# Substitutions in a minibinder against peptide-methionine (S)-S-oxide reductase

The target was peptide-methionine (S)-S-oxide reductase from Flavobacteriaceae.

Target sequence: MSKLIKIGFGGGCHWCTEAVFQSLIGVEKVGQGYISTREAPEEFYEGVLVRYDPDSISLKTLIKVHISSHKSTSNHSMRSKYLSAVYTFDQKQFREVEKILKIFTSQTEDRLITRPIRIKDFKASRPEIINYYKTDPERPFCKTYIEPKLKILRNEFEEHFKKGIG

Starting binder sequence: MKLTKKERKEAYDIVAAFLIMMADEDLVTGNKKKYKKVKKLLRLLGADFKLSPFQLDPEKSKNPSKKRLQKVKKTKEFVEDYKRRMQ

Backbone model:
């Protein structure tokens, strides 16, 4: 029996990011909210905390899903505050994420902007906001911004996606 | 610019969703810089800020004045800029 591991993700809409990670086999809990960093402890950015079973899904797969789920290349995210991030809880995890990101950077022609960052604090979204997609996936926001992401990711990571209802 | 009734309702829902997301950020983090502006914009869209974001009713804006329509346009521009920064 493996313990659940915590890891954070940010850089896109956290309603979208919540839905993506909630759809993955091996992801047991997703906390939607706002994350600060050790370098900027008073600055909070949209993100999610993921608790996953490493025997069911690897950190490498989680990071690849994250990179695939949003624009993680340089042109549209030159506004550095909103760069794609993997939020890490200790130095060992930071080095593991850094190694994985270097592998993925070597496999693409575009420069990968996703960075490992040491988390400082997490503040959860209000209960009225969490599970936005799961509560009503038929909303225009969900159809416009979330469903297209999930369709692409399901095709690429089919073996890791939970079976939908129906 | 001509939008159908359905397209207008969908646009209001999307704009309101982004505004609610921004308001939640300010409320949770304690940074109230955007909160008052976002609350005012939600009110102009006919949204009751005390309701859950799942209870938005764009039909409250059935007979908008020219002044209200101009404010809705500015709200869309503000939300689109915010959305780009979030990608």
């Amino acid at each position: 029996m493996s313990k659940l591991i915590k890891i954070g993700f940010g850089g896109g809409c956290h309603w979208c990011t919540e839905a993506v990670f909630q759809s993955l086999i091996g992801v047991e809990k997703v906390g939607q909210g706002y994350i600060s960093t050790r370098e900027a402890p008073e600055e909070f950015y949209e993100g999610v905390l993921v608790r996953y079973d490493p025997d069911s899904i690897s950190l490498k797969t989680l990071i690849k899903v994250h990179i695939s789920s949003h624009k993680s290349t340089s042109n549209h995210s030159m506004r550095s505050k909103y760069l794609s991030a993997v939020y890490t809880f200790d130095q060992k995890q930071f080095r593991e994420v850094e190694k994985i990101l270097k592998i993925f950077t070597s496999q693409t022609e575009d420069r990968l902007i996703t960075r490992p960052i040491r988390i400082k604090d997490f503040k959860a979204s209000r209960p009225e906001i969490i599970n936005y997609y799961k509560t009503d996936p038929e909303r225009p926001f969900c159809k416009t911004y979330i469903e297209p992401k999930l369709k692409i990711l399901r095709n690429e990571f089919e073996e890791h996606f939970k079976k939908g209802i129906g | 610019m001509k939008l159908t009734k359905k397209e207008r309702k969908e646009a209001y829902d999307i704009v309101a969703a982004f505004l609610i997301m921004m308001a939640d950020e300010d409320l949770v983090t304690g940074n109230k810089k955007k909160y008052k502006k976002v609350k005012k914009l939600l009110r102009l869209l006919g949204a009751d800020f005390k309701l859950s974001p799942f209870q938005l009713d764009p039909e409250k804006s059935k007979n908008p004045s020219k002044k209200r329509l101009q404010k809705v346009k500015k709200t869309k521009e503000f939300v689109e800029d915010y959305k780009r920064r979030m990608q």

All structures and binding effects were predicted computationally, and none was measured.

1. D13->E + E25->K + D26->Y, all in binder helix 1, greatly improved predicted binding and gave the new parent sequence. Binder E25 had sat near the like charge of target E46, whereas K25, in a shifted pose, formed a salt bridge with it and a hydrogen bond to the target F44 backbone. E13 still lay against target P140, and Y26 made no steady contact. Relief of charge repulsion was the likeliest explanation, although E25->K was not tested alone.

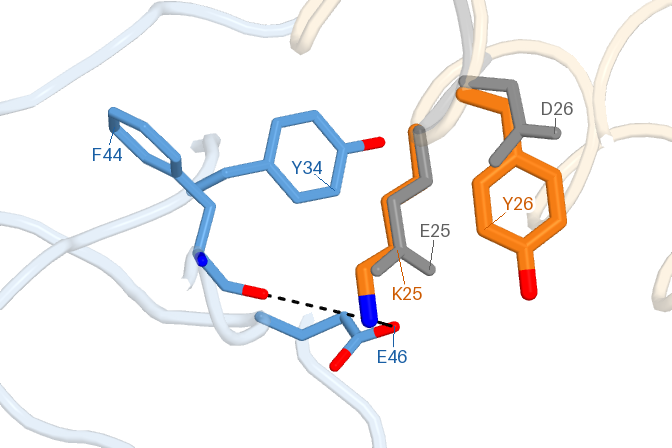
E25->K + D26->Y, with old side chains in gray, new ones in orange and target Y34, F44 and E46 in blue. Throughout, dashed lines are the polar contacts of just the one model drawn; the text counts only contacts that most of the models share.

2. With K25->E + Y35->F, predicted affinity fell, and the parent sequence was kept. Glutamate again placed a negative charge beside target E46, removing the lysine's salt bridge, and binder Y82 also lost hold of that residue. Position 35, in helix 2, had no lasting target contact in either form, which pointed toward the charge reversal.

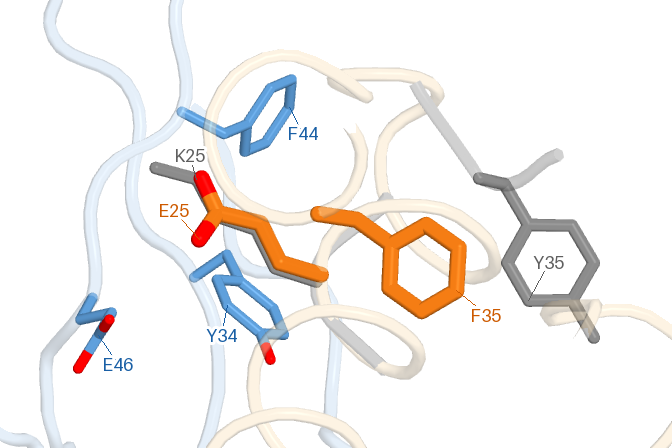
K25->E + Y35->F with target Y34, F44 and E46.

3. E10->I + M21->R, in helix 1, was predicted to bind worse and was dropped. Binder M21 had nestled among target C13, H14, W15 and F141. Arginine paired with target E46 but left H14 and F141, while I10 only grazed target P140. As the pose shifted, binder F18 lost target F141 and Y145, suggesting that a salt bridge could not repay the lost nonpolar packing.

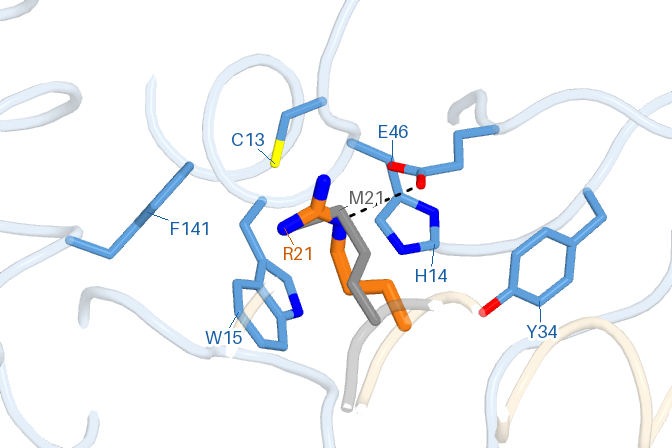
M21->R with target C13, H14, W15, E46 and F141.

4. After E13->D + K25->E, the modelled interaction got weaker, so neither reversion was retained. Either acid at position 13 touched target P140, but E25 again exchanged attraction to target E46 for repulsion. Together with step 2, this argued against an acid at binder position 25.

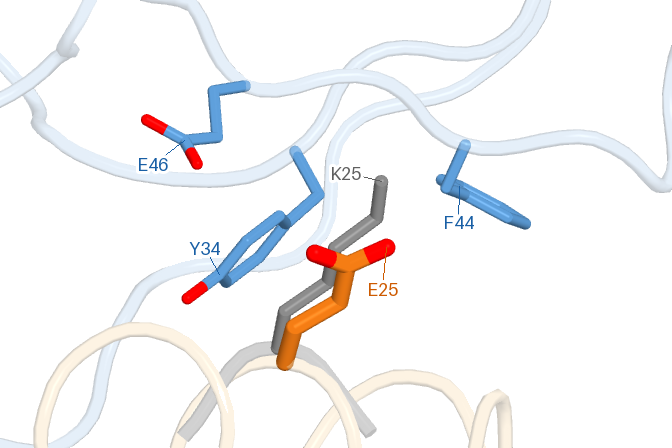
K25->E with target Y34, F44 and E46.

5. L44->E + Y82->K, in helices 2 and 4, raised predicted affinity, and both entered the parent sequence. Binder position 44 stayed off the interface, while K82 gave up the tyrosine's hydrogen bond to target E46 and only brushed target Y145. The benefit may have been indirect: in the shifted pose, binder E13 formed a salt bridge with target R139, and binder P53 and F54 met target Y132.

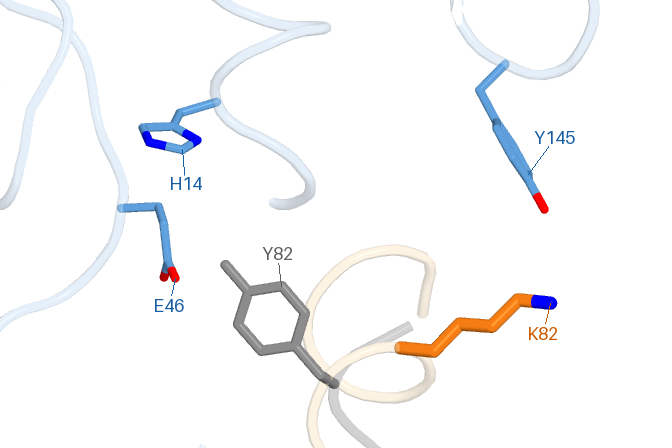
Binder Y82->K with target H14, E46 and Y145.

6. D24->E + F54->D sharply reduced predicted binding and was discarded. In helix 1, E24 kept the salt bridge to target R126 but lost the hydrogen bond to target Y34. Binder loop residue F54 had rested against target Y132, T135 and R139, all of which aspartate abandoned. The salt bridges of binder E13 and K25 also disappeared, and either substitution could have been responsible.

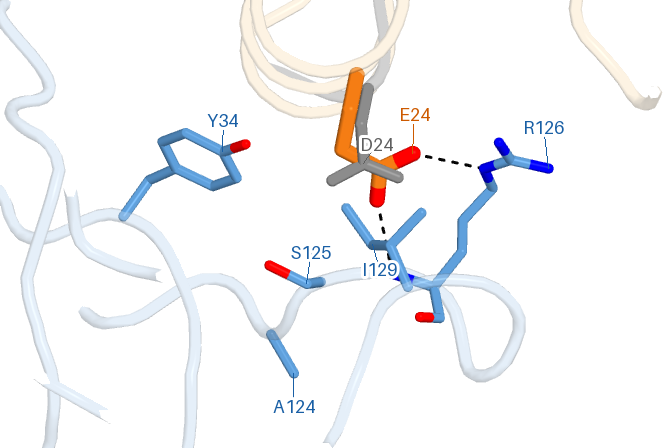
D24->E with target Y34, S125, R126 and I129.

7. V38->A + G46->E + Q70->L made the design less likely to bind, by the model, and the parent sequence stood. These binder positions, in helix 2, a loop and helix 3, had no stable target contact before or after. The pose nevertheless moved and the salt bridges of binder E13 and K25 broke, for reasons the contacts did not reveal.

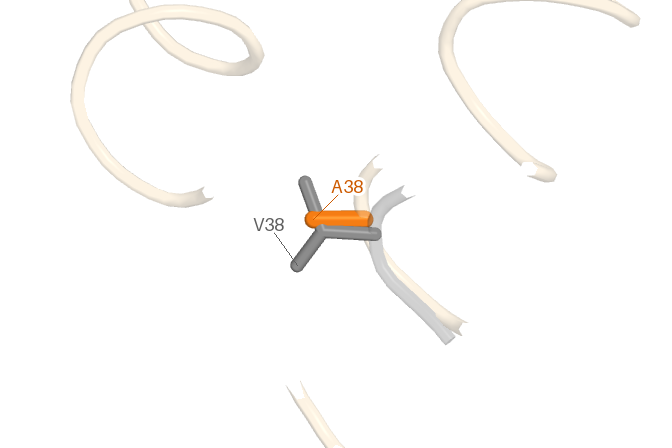
V38->A, with no target residue close enough to draw.

8. For M21->H + V28->Q + T29->R, all in helix 1, predicted affinity fell steeply, and none was kept. Histidine hydrogen-bonded to target E46 but, like arginine earlier, lost target H14 and F141. Q28 no longer reached target K123, and R29 traded packing against target Y34 and F44 for a hydrogen bond to the F44 backbone. Polar groups apparently served this stretch poorly, though their separate effects were unresolved.

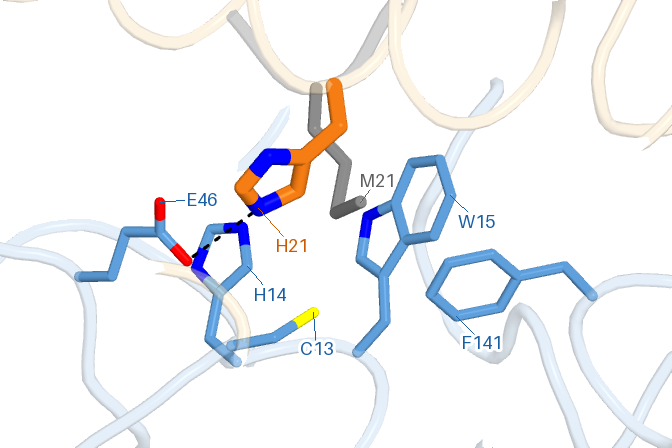
M21->H with target C13, H14, W15, E46 and F141.

9. M21->I + Q87->I weakened the modelled interaction and was set aside. I21 retained target H14 and W15 but missed C13 and F141, and binder K25 lost its salt bridge. At the binder's C terminus, I87 made only glancing contact where glutamine had lain against target K71 and Y82. Methionine's flexible, unbranched shape may therefore have mattered alongside its hydrophobicity.

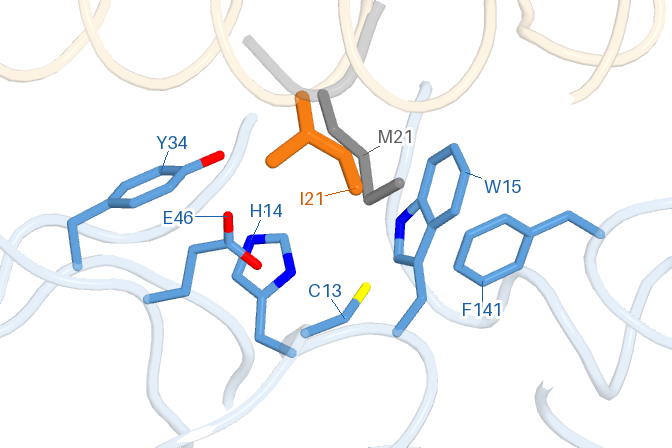
M21->I with target C13, H14, W15, E46 and F141.

10. F54->S + K82->F left predicted binding essentially unchanged, and the parent sequence was retained. Serine lost target Y132 and T135 and scarcely reached R139. Meanwhile, binder F82 settled against target Y145 and binder R85 met target E46, so gains in helix 4 may have offset losses in the loop.

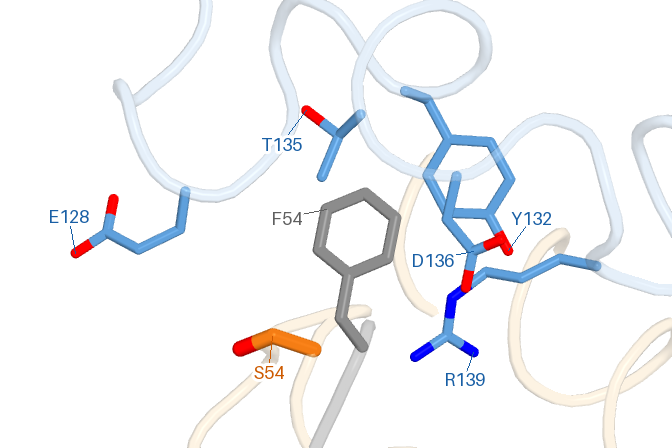
F54->S with target Y132, T135 and R139.

11. With E10->K + F49->Y, predicted affinity stayed about level, and neither substitution was adopted. Lysine touched target P140 as glutamate had, suggesting that this contact depended little on charge. Binder loop residue Y49 merely skimmed target R126, and a new hydrogen bond from binder S52 to the target E128 backbone brought no evident benefit.

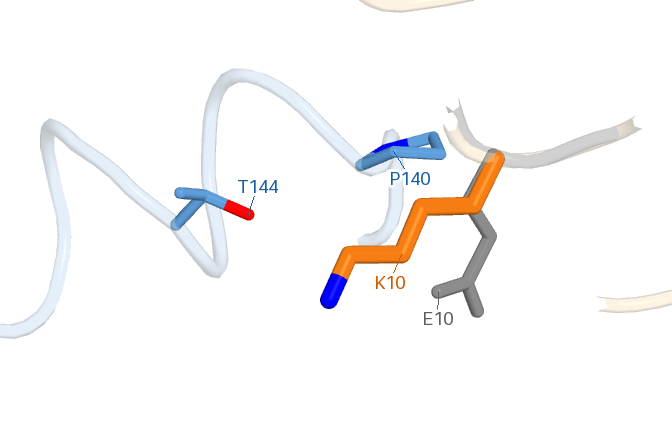
E10->K with target P140 and T144.

12. E59->S + V79->R, in a loop and helix 4, was predicted to bind better and became the parent sequence. Neither position engaged the target directly, before or after. Binder D24 gained a hydrogen bond to target S125 and binder F54 moved against target R126, while the salt bridges of binder E13 and D24 were lost. This mixed exchange did not clearly explain the improvement.

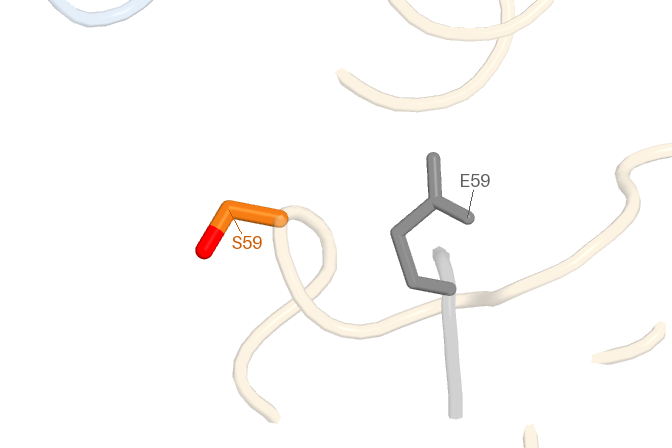
E59->S, with the old binder laid onto the new pose and no target residue near enough to draw.

13. K25->Y + F54->G lowered predicted affinity and was not carried forward. Tyrosine lay against target Y34 and F44, but glycine, lacking a side chain, lost the contacts of F54 with target R126 and E128. Binder D24 regained its salt bridge but lost its hydrogen bond to target S125. Removal of the loop's ring was a plausible cause, though not an isolated one.

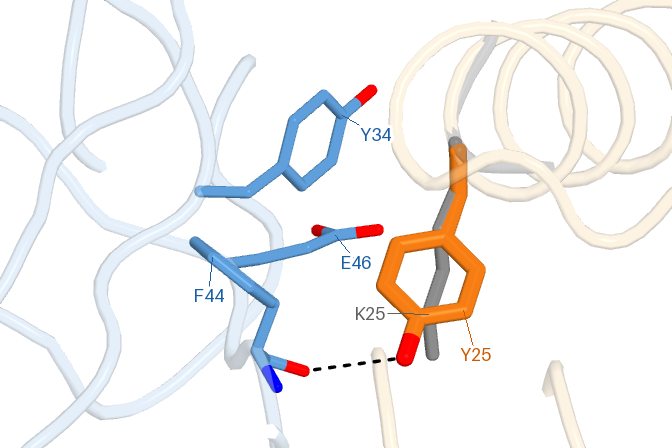
K25->Y with target Y34, F44 and E46.

14. Following E13->Q + F54->S, predicted binding was reduced, leaving the parent sequence in place. Q13 preserved the contact with target P140, whereas S54 disengaged and binder D24 again lost its bond to target S125. Serine had been tolerated in step 10, perhaps because K82->F compensated or because the loop then sat differently.

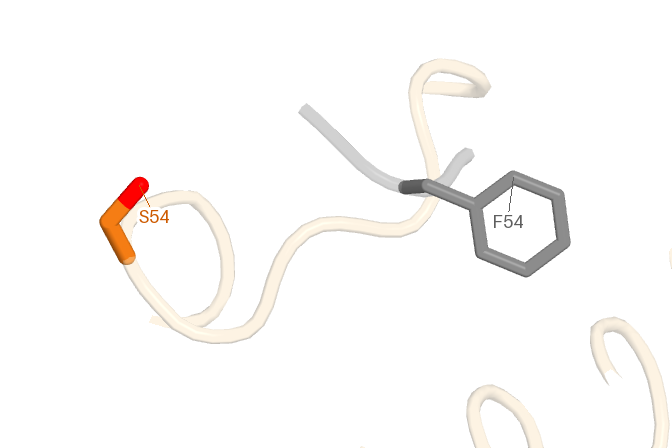
F54->S, with the old binder superimposed on the new pose and no target residue within drawing range.

15. I14->N + F54->N gave a weaker modelled interaction and was dropped. In helix 1, N14 hydrogen-bonded to the target F141 backbone but lost the isoleucine's contact with target T144. N54 lost target R126 and E128. Small amides seemed poor replacements for nonpolar side chains at one or both sites.

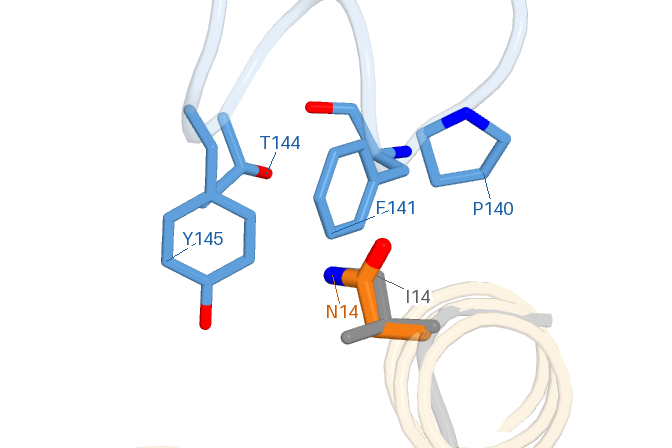
I14->N with target P140, F141, T144 and Y145.

16. D24->P + L27->R, in helix 1, was predicted to bind worse, and the parent sequence remained. Proline lost the aspartate's hydrogen bonds to target Y34, S125 and the R126 backbone, and may also have strained the helix. Binder L27 had leaned on target R126, whereas arginine made no steady contact, possibly because the like charges repelled.

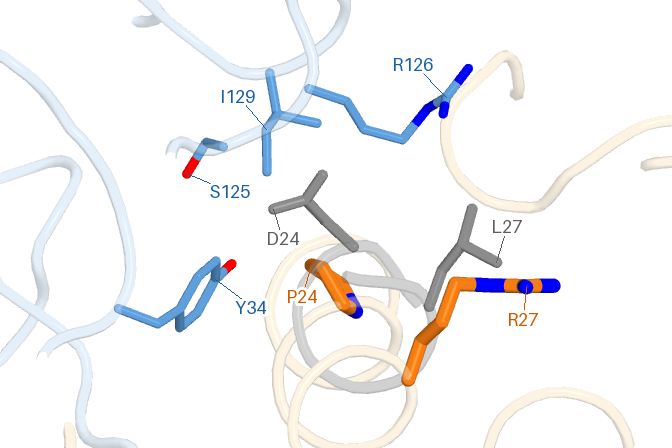
D24->P + L27->R with target Y34, S125, R126 and I129.

The best design came from step 12 and was predicted to bind far better than the start. It carried D13->E + E25->K + D26->Y + L44->E + E59->S + V79->R + Y82->K.

Final binder sequence: MKLTKKERKEAYEIVAAFLIMMADKYLVTGNKKKYKKVKKLLRELGADFKLSPFQLDPSKSKNPSKKRLQKVKKTKEFREDKKRRMQ

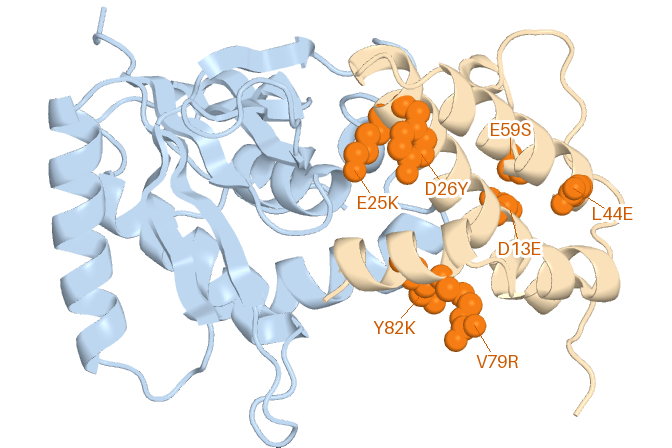
The final complex, with the target in pale blue, the binder in pale orange and side chains that differ from the start as orange spheres.

Overall, the predictions favored a nonpolar face on binder helix 1, with I14, A17, F18 and M21 covering the target patch around W15, P140, F141 and Y145. Every design replacing M21 had lower predicted affinity, although each carried other substitutions too. Further along the helix, the short acid D24 hydrogen-bonded to target Y34, S125 and the R126 backbone, while binder L27, V28 and T29 supplied uncharged contacts with target R126, K123, Y34 and F44.

Near target E46, the predictions favored positive charge: lysine was preferred at binder position 25, although binder R85 supplied the salt bridge in the final complex. They also generally favored an aromatic ring at binder position 54. They argued against an acid at position 25, polar or branched replacements for M21, glutamate or proline at position 24, and small or polar residues at position 54 without compensating contacts elsewhere.